Designing a minibinder against a family 2 glycosyltransferase

The target is a glycosyltransferase family 2 protein from Alteromonadales, possibly a single domain of it. Its binding site is a largely helical surface bordered by loops, where nonpolar side chains alternate with serines and charged residues.

Target sequence: MIGAIIVVYNPDLALAERLLTRVYNQTEHVVIVDNSPKAHDFSKVIEHYEYMHFPANLGIAAAHNHGLRYLLSIGCEYGLLLDQDSQITTDFVFRLSSLMMASKSLKQDIAAIGPSISCSFTNKTERSLIQREVFEYEELVGVTQIIASGMLIDLGFLDQIGFKDEKLFIDGVDHEWCWRARDMGLQIAKAKKIEMVHRLGDSRSKFIGVTYKVGSPIRLYYQFRNILLLSRRSYVPLYWKVRCLGLIPVRFFLNSTMQQNRLDRIRYMLYGLVDGLKGISGSYATNRR

Starting binder, 91 residues: MEIYYEVYKFKDKRRKRYLILIFFSWEDEDGNIHYVNVSMYLKSSDSSEVEDFVRRFIYYVRKGYSLEEIERILGRKFYRMKSRRRRRRRR

Here is the predicted structure of the unmutated complex.
Amino acid sequence: MIGAIIVVYNPDLALAERLLTRVYNQTEHVVIVDNSPKAHDFSKVIEHYEYMHFPANLGIAAAHNHGLRYLLSIGCEYGLLLDQDSQITTDFVFRLSSLMMASKSLKQDIAAIGPSISCSFTNKTERSLIQREVFEYEELVGVTQIIASGMLIDLGFLDQIGFKDEKLFIDGVDHEWCWRARDMGLQIAKAKKIEMVHRLGDSRSKFIGVTYKVGSPIRLYYQFRNILLLSRRSYVPLYWKVRCLGLIPVRFFLNSTMQQNRLDRIRYMLYGLVDGLKGISGSYATNRR
Amino acid sequence: MEIYYEVYKFKDKRRKRYLILIFFSWEDEDGNIHYVNVSMYLKSSDSSEVEDFVRRFIYYVRKGYSLEEIERILGRKFYRMKSRRRRRRRR
């Protein structure tokens, strides 16, 4: 029994409704966790779903955990995580879950399988510069981390791994969970032949041939803080630590000089660095009362 | 009707055999899309046994056999994609 968890925040309704129609037809249960200030009604596109609304925005980790706890409570074996802008084929869940079942027949303890990510603008598979391949079968590759979008989780391992780390709030949540699973001897895998299209919905900029994502100023707090928080953890890959710590000055420079709202961005980056050095976690609002 | 298939091969070094996973997909005359898979263990990755199985499966689907009938004939259990009911009321 497979349940899907879709987290939304001020969604593009046309995209979200298309995703919901696709996932509804492929899963037994759908959970929508809405972190938007205002609630949304999806009953015109799907008949049965669990809806959870958190107008204060709990962050992505807490939203996932609400969905995961619900799926456990109703006896699901697998949980599928999706973002509001994910695009999946009509056989996506069938193919992904079949690969998970094949891995069990091979006695592989795979905690999660994710798709290969492709960019809808270029039709090229996107690869993380810091992702490393750990093992390889013809159809699956073992990796250190995968993103949450399109992640199929074996819920039977949640008792061993635990839930997402809510103290991170938003950035690094899916990576940390994957690294923690691997630290416990479980595998994280990517399906080589199953692609999920990533829609270009965010602004992007280039600097010397490097594409980077432009986000809200407050997100910089979490990005900078969480690099420091995660770098202290022994199970976080050394390659990731070195690269992310080394890129802090570059990211600080880009966000303080080539973006709008530069003063706010500088403040958030500095607060994030200070809190990260002090080991302070949780939401920005709580830490700045 | 056109029946598509895709074959995945996994080497099981522990048992010195191959796990073969075959996905089938097609649209029937009523416009319903079917997704089915089957798995089998073979001592060799030789394609001839897989090709014969695929040919026989396609033959029986085109002849209008049910998946339950094809399971009995081919001696393999199929896994079907679960679908939600499209109609819940009767006229």

The binder lays three strands across the target's helical stretch from Phe94 to Leu106, and its loops add contacts around them. All structures and binding outcomes here are computed, not measured.

1. Do Lys9→Arg and Asn37→Ser together impair predicted binding to the target? Result: No, they improve it, and both are carried forward. On the binder's third strand, Ser37 rests against target Phe94 and hydrogen-bonds to target Ser98, as the larger asparagine does. Position 9, on the first strand, only grazes the target before and after. Elsewhere, binder Tyr79 gains a hydrogen bond to target Ser97, while binder Phe10 loses some packing. The smaller serine may let the surfaces settle differently, but neither change can be credited alone.

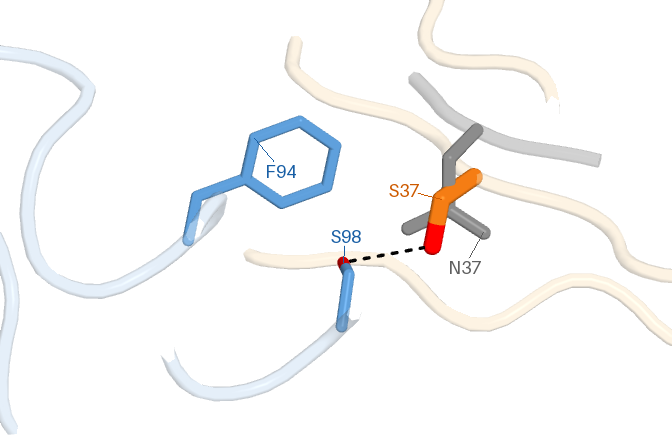
Asn37→Ser beside target Phe94 and Ser98, with the old side chain gray, the new one orange and target residues blue. Throughout, dashed lines are the polar contacts of just the one model drawn; the text follows the consensus of the predictions, so the two can differ.

2. Tyr35→Phe: keep or toss? Result: Toss; predicted binding worsens. On the third strand, Tyr35 touches target Thr90, Asp91 and Phe94 and hydrogen-bonds to Thr90. Phenylalanine holds on to Asp91 and Phe94 but loses Thr90 altogether, which suggests that the hydroxyl is a useful link to this target loop.

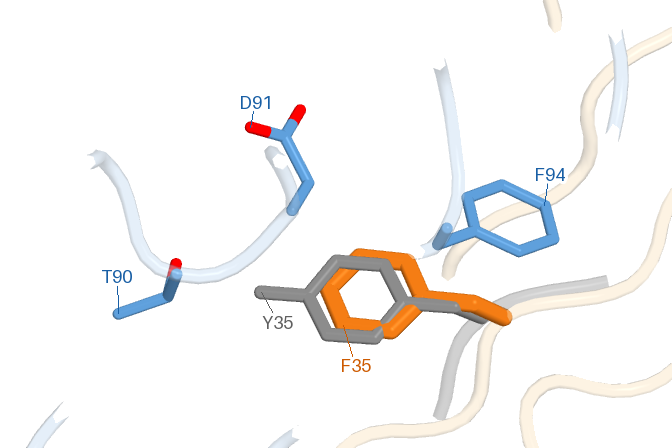
Tyr35→Phe with target Thr90, Asp91 and Phe94.

3. Is the Lys11→Asp variant predicted to bind more tightly than the best design so far? Result: No, modelled binding is essentially unchanged, and Lys11 stays. Either side chain at this first-strand position merely brushes target Tyr137, probably too little contact for a charge reversal to matter.

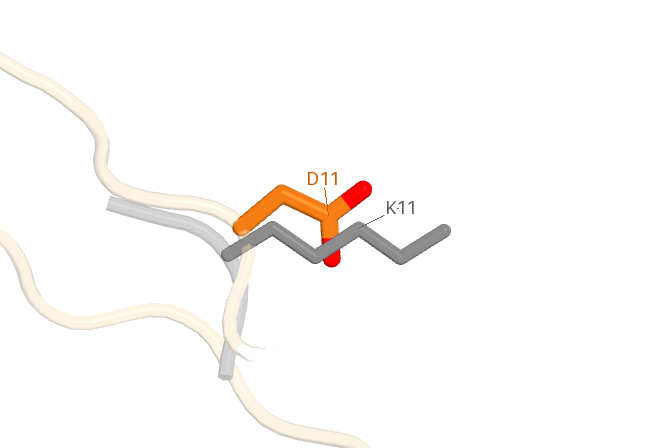
Lys11→Asp, with no target residue near enough to be drawn.

4. Does Leu21→Gln tend to improve or spoil computed binding? Result: It spoils it badly, so Leu21 stays. On the second strand, leucine lies against target Ser98. Glutamine keeps that contact and adds a hydrogen bond to the serine's backbone, but binder Tyr8 loses target Lys193 and binder Phe23 loses target Arg95. The new bond probably cannot repay the cost of burying a polar amide and disturbing its neighbours.

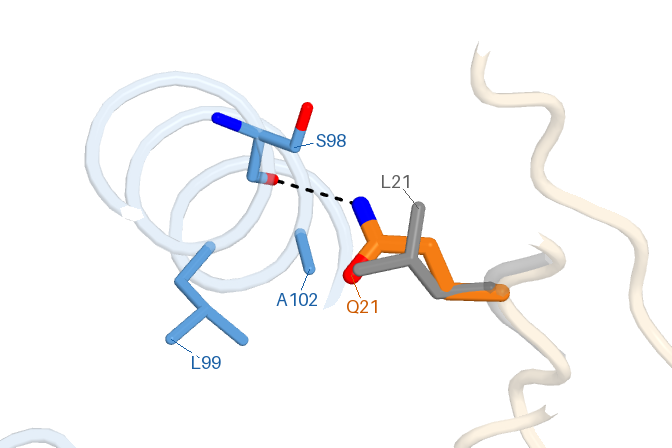
Leu21→Gln with target Ser98, Leu99 and Ala102.

5. Do Tyr8→Ile and Tyr79→Phe strengthen predicted binding? Result: No, it gets weaker, and both tyrosines stay. First-strand Tyr8 hydrogen-bonds to target Arg95 and touches target Leu99, Glu139 and Lys193, whereas isoleucine reaches only Glu139. In a binder loop, Phe79 retains target Phe94 and Met101 but gives up tyrosine's contacts with target Ser97 and Ser98, including the hydrogen bond to Ser97. Either set of losses could be responsible.

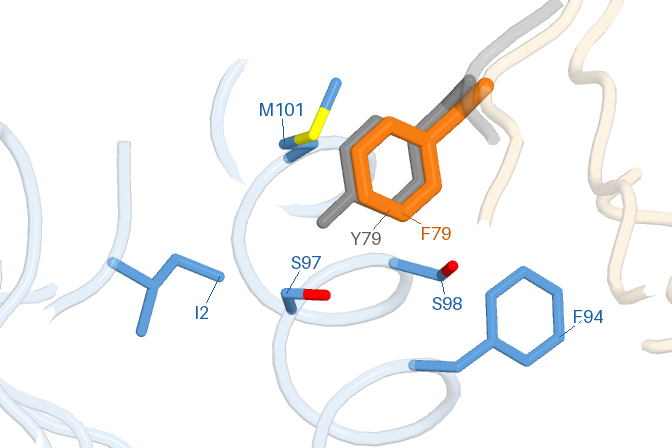
Tyr79→Phe with target Ile2, Phe94, Ser97, Ser98 and Met101.

6. Do Ser37→Asn and Met81→Tyr impair modelled binding? Result: Yes, severely, and neither is kept. Beforehand, Ser37 hydrogen-bonds to target Ser98, and Met81, in a binder loop, nestles against target Gln26, Val93 and Phe94. The variant cannot be placed reliably on the target, so there are no new contacts to explain the outcome. Since Asn37 fits in the starting design, the bulky tyrosine is a suspect, though it is not tested alone.

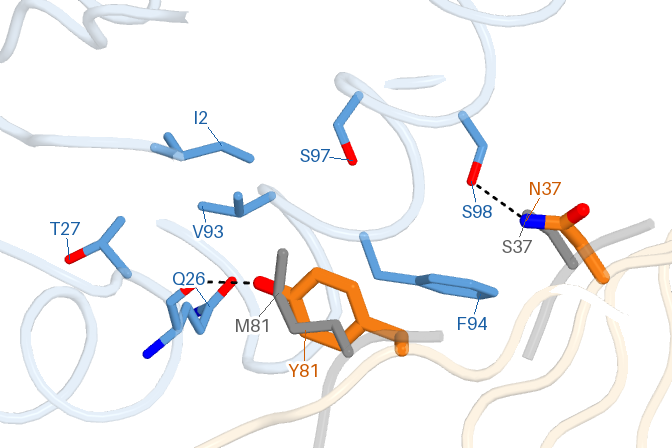
Met81→Tyr and Ser37→Asn with nearby target residues, including Gln26, Val93, Phe94 and Ser98.

7. Leu19→Ile with Phe23→Gln: keep or toss? Result: Toss; predicted binding is far worse. Both sit on the second strand. Ile19 keeps target Ser105 and Leu106 but loses Ala102. Gln23 still touches target Phe94 and Arg95, and swaps the ring's packing against target Ser98 for hydrogen bonds to Ser98 and the Arg95 backbone. Binder Tyr35 also parts from target Thr90. Polar bonds seem a poor substitute for the lost packing, although the two changes cannot be separated.

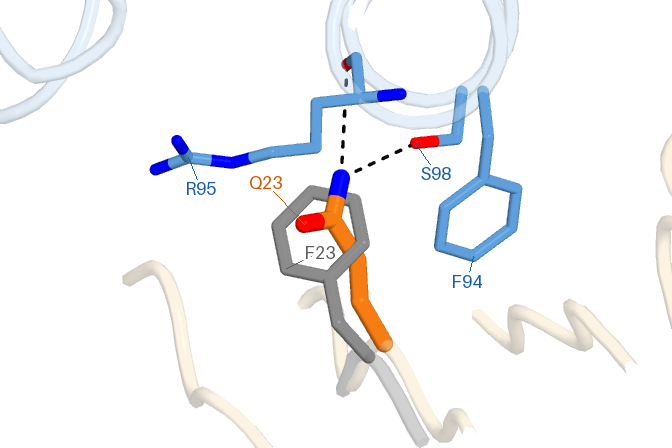
Phe23→Gln with target Phe94, Arg95 and Ser98.

8. Is the Tyr41→Phe variant expected to bind more tightly than the best design so far? Result: Yes, predicted binding is tighter, and Phe41 is carried forward. On the third strand, tyrosine hydrogen-bonds to the backbone of target Ser105, while phenylalanine simply leans on that residue. A hydroxyl must shed water to form such a bond, and here plain ring contact may be the better bargain.

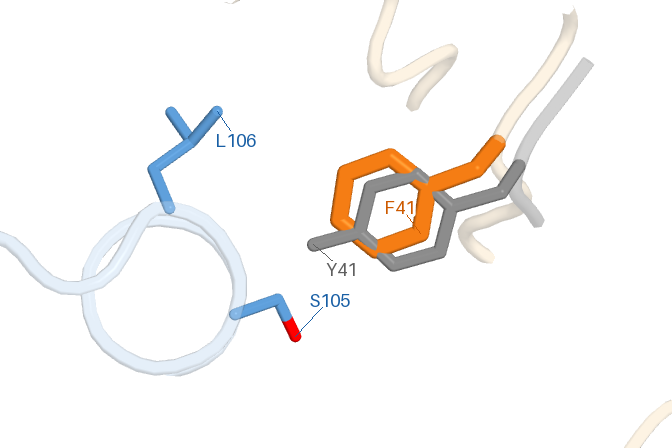
Tyr41→Phe with target Ser105 and Leu106.

9. Does pairing Arg9→Tyr with Ser37→Thr improve or spoil predicted binding? Result: It spoils it greatly, and both are dropped. Position 9 remains at the fringe of the interface. Thr37 preserves serine's contacts and also presses against target Ser98, while binder Leu21 loses Ser98 and binder Tyr8 loses target Leu99 and Lys193. The extra methyl group may crowd the helix, but an effect of Tyr9 cannot be excluded.

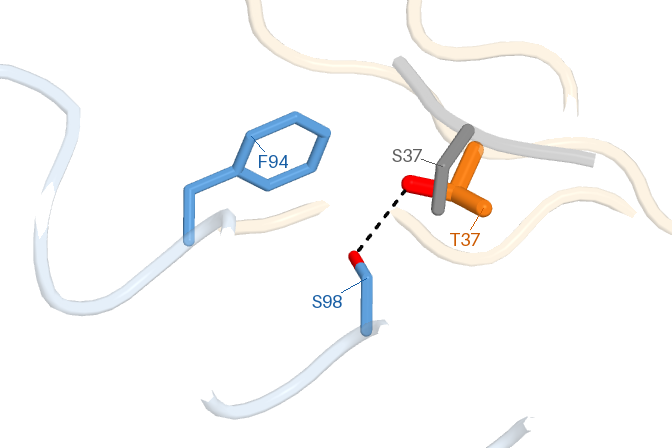
Ser37→Thr with target Phe94 and Ser98.

10. With Phe41 now in the binder, does Tyr35→Phe strengthen computed binding? Result: No, it gets weaker again, and Tyr35 stays. The ring still meets target Asp91 and Phe94, but the hydrogen bond and packing with target Thr90 disappear. Removing a hydroxyl helps at binder position 41 and hurts at 35, so its worth appears to depend on its surroundings.

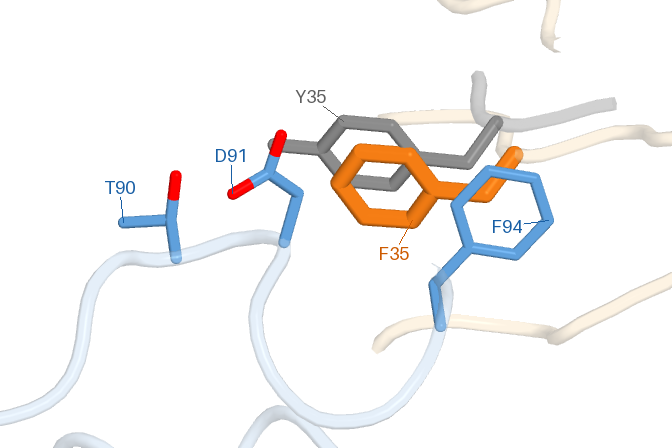
Tyr35→Phe beside target Thr90, Asp91 and Phe94.

11. Does Ser39→Gln impair predicted binding? Result: No, it improves it, and Gln39 is carried forward. Serine at this third-strand position makes no lasting contact with the target. Glutamine touches target Ala102 and hydrogen-bonds to target Ser105. Its length probably bridges a gap, adding a polar bond where there is no packing to sacrifice.

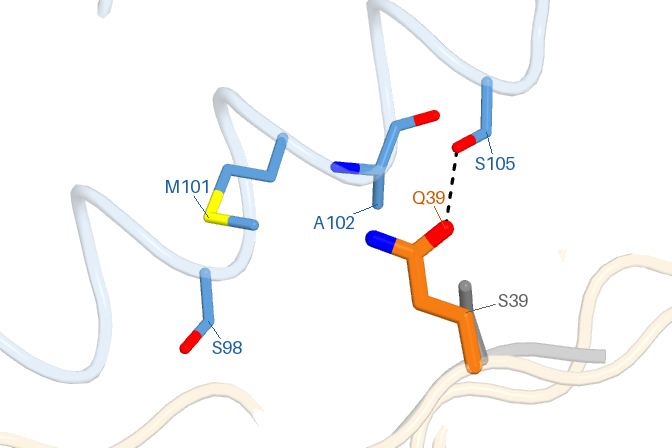
Ser39→Gln with target Ser98, Met101, Ala102 and Ser105.

12. Phe10→Met with Phe41→Val: keep or toss? Result: Toss; modelled binding falls sharply. First-strand Phe10 covers a hydrophobic patch formed by target Leu99, Leu106, Tyr137 and Leu140, of which methionine keeps only Leu99 and Tyr137. The short Val41 loses target Ser105 and finds no stable partner. Both changes shrink the nonpolar contact surface, a likely cause, though each one's share is unknown.

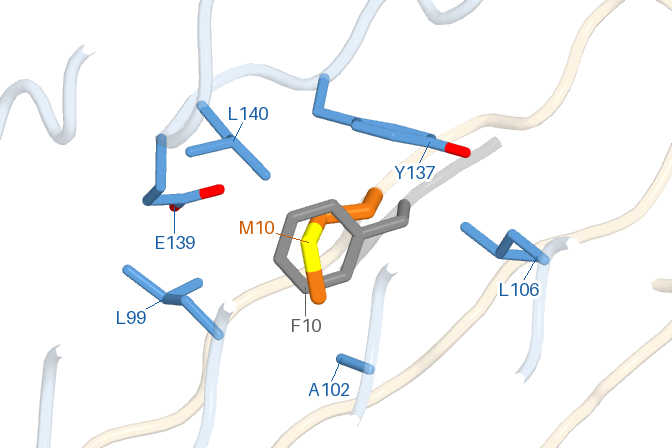
Phe10→Met with target Leu99, Ala102, Leu106, Tyr137, Glu139 and Leu140.

13. Is the Leu19→Tyr variant predicted to bind more tightly than the best design so far? Result: No; computed binding is much weaker, and Leu19 stays. Both side chains touch target Ala102, Ser105 and Leu106, and the only contact lost is between binder Gln39 and target Ala102. That hardly explains so large a drop, though the bigger ring may crowd a space that suits leucine.

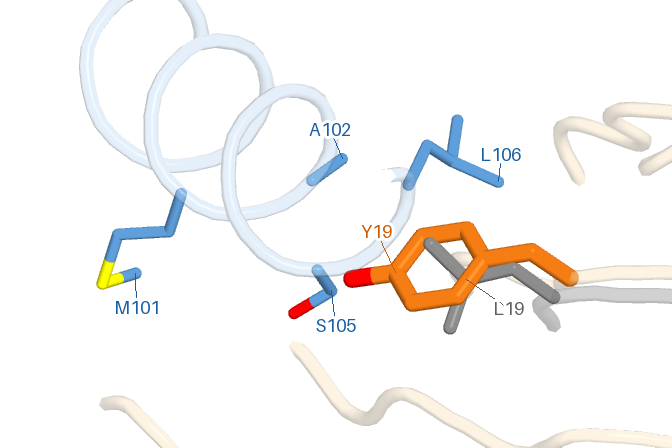
Leu19→Tyr with target Met101, Ala102, Ser105 and Leu106.

14. Does Phe23→His tend to improve or spoil predicted binding? Result: It spoils it, so Phe23 stays. Histidine keeps the contacts with target Phe94, Arg95 and Ser98 and adds a hydrogen bond to Ser98, while the backbone of binder Arg9 gains one to target Glu138. However, binder Tyr8 loses target Leu99 and Lys193, and binder Leu21 loses target Ser98. Consistent with the Gln23 variant, this spot seems to prefer a nonpolar ring.

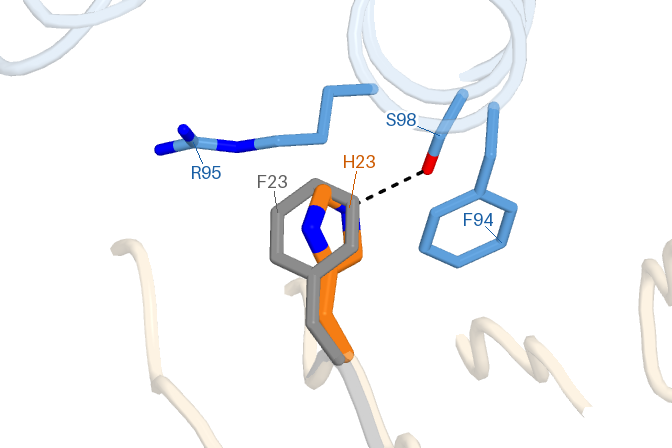
Phe23→His with target Phe94, Arg95 and Ser98.

The best design overall is variant 11, which carries Lys9→Arg, Asn37→Ser, Ser39→Gln and Tyr41→Phe. It is predicted to bind far better than the starting design, and its interface is modelled with confidence.

Final sequence: MEIYYEVYRFKDKRRKRYLILIFFSWEDEDGNIHYVSVQMFLKSSDSSEVEDFVRRFIYYVRKGYSLEEIERILGRKFYRMKSRRRRRRRR

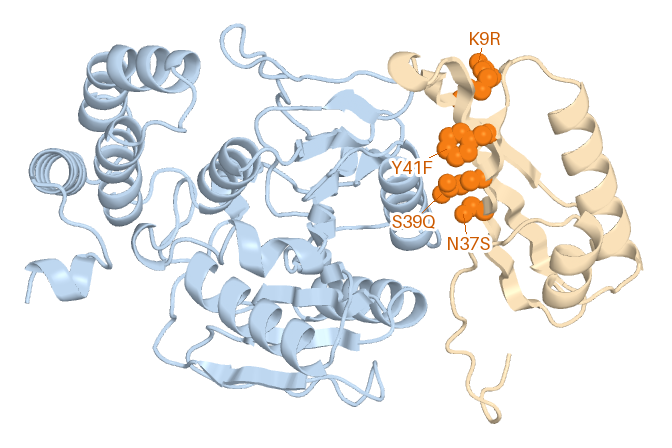
The final complex, with the target pale blue, the binder pale orange and the side chains that differ from the start as orange spheres.

What does this target want from a binder? The predictions favor a nonpolar core along its helix: binder Phe10 on the patch around target Leu99 and Tyr137, Leu19 against target Ala102 and Leu106, and Leu21 and Phe23 over target Ser98. Beside target Ser105, they prefer phenylalanine to tyrosine at binder position 41.

Around that core, they favor polar side chains of suitable reach: Tyr35 for target Thr90, the long Gln39 for target Ser105 and, less certainly, the small Ser37 for target Ser98. Binder Tyr8, Tyr79 and Met81 look worth keeping, although, like Phe10, they are changed only in pairs. Binder Glu6 forms a salt bridge with target Arg95, and binder Arg84 bonds to the backbone of target Tyr24, Thr27 and Glu28, but neither is tested.

The predictions argue against polar replacements at binder positions 21 and 23, a bulky ring at 19 and removal of the hydroxyl at 35. On this surface, a new hydrogen bond appears to pay when it adds to the existing packing, and not when it displaces it.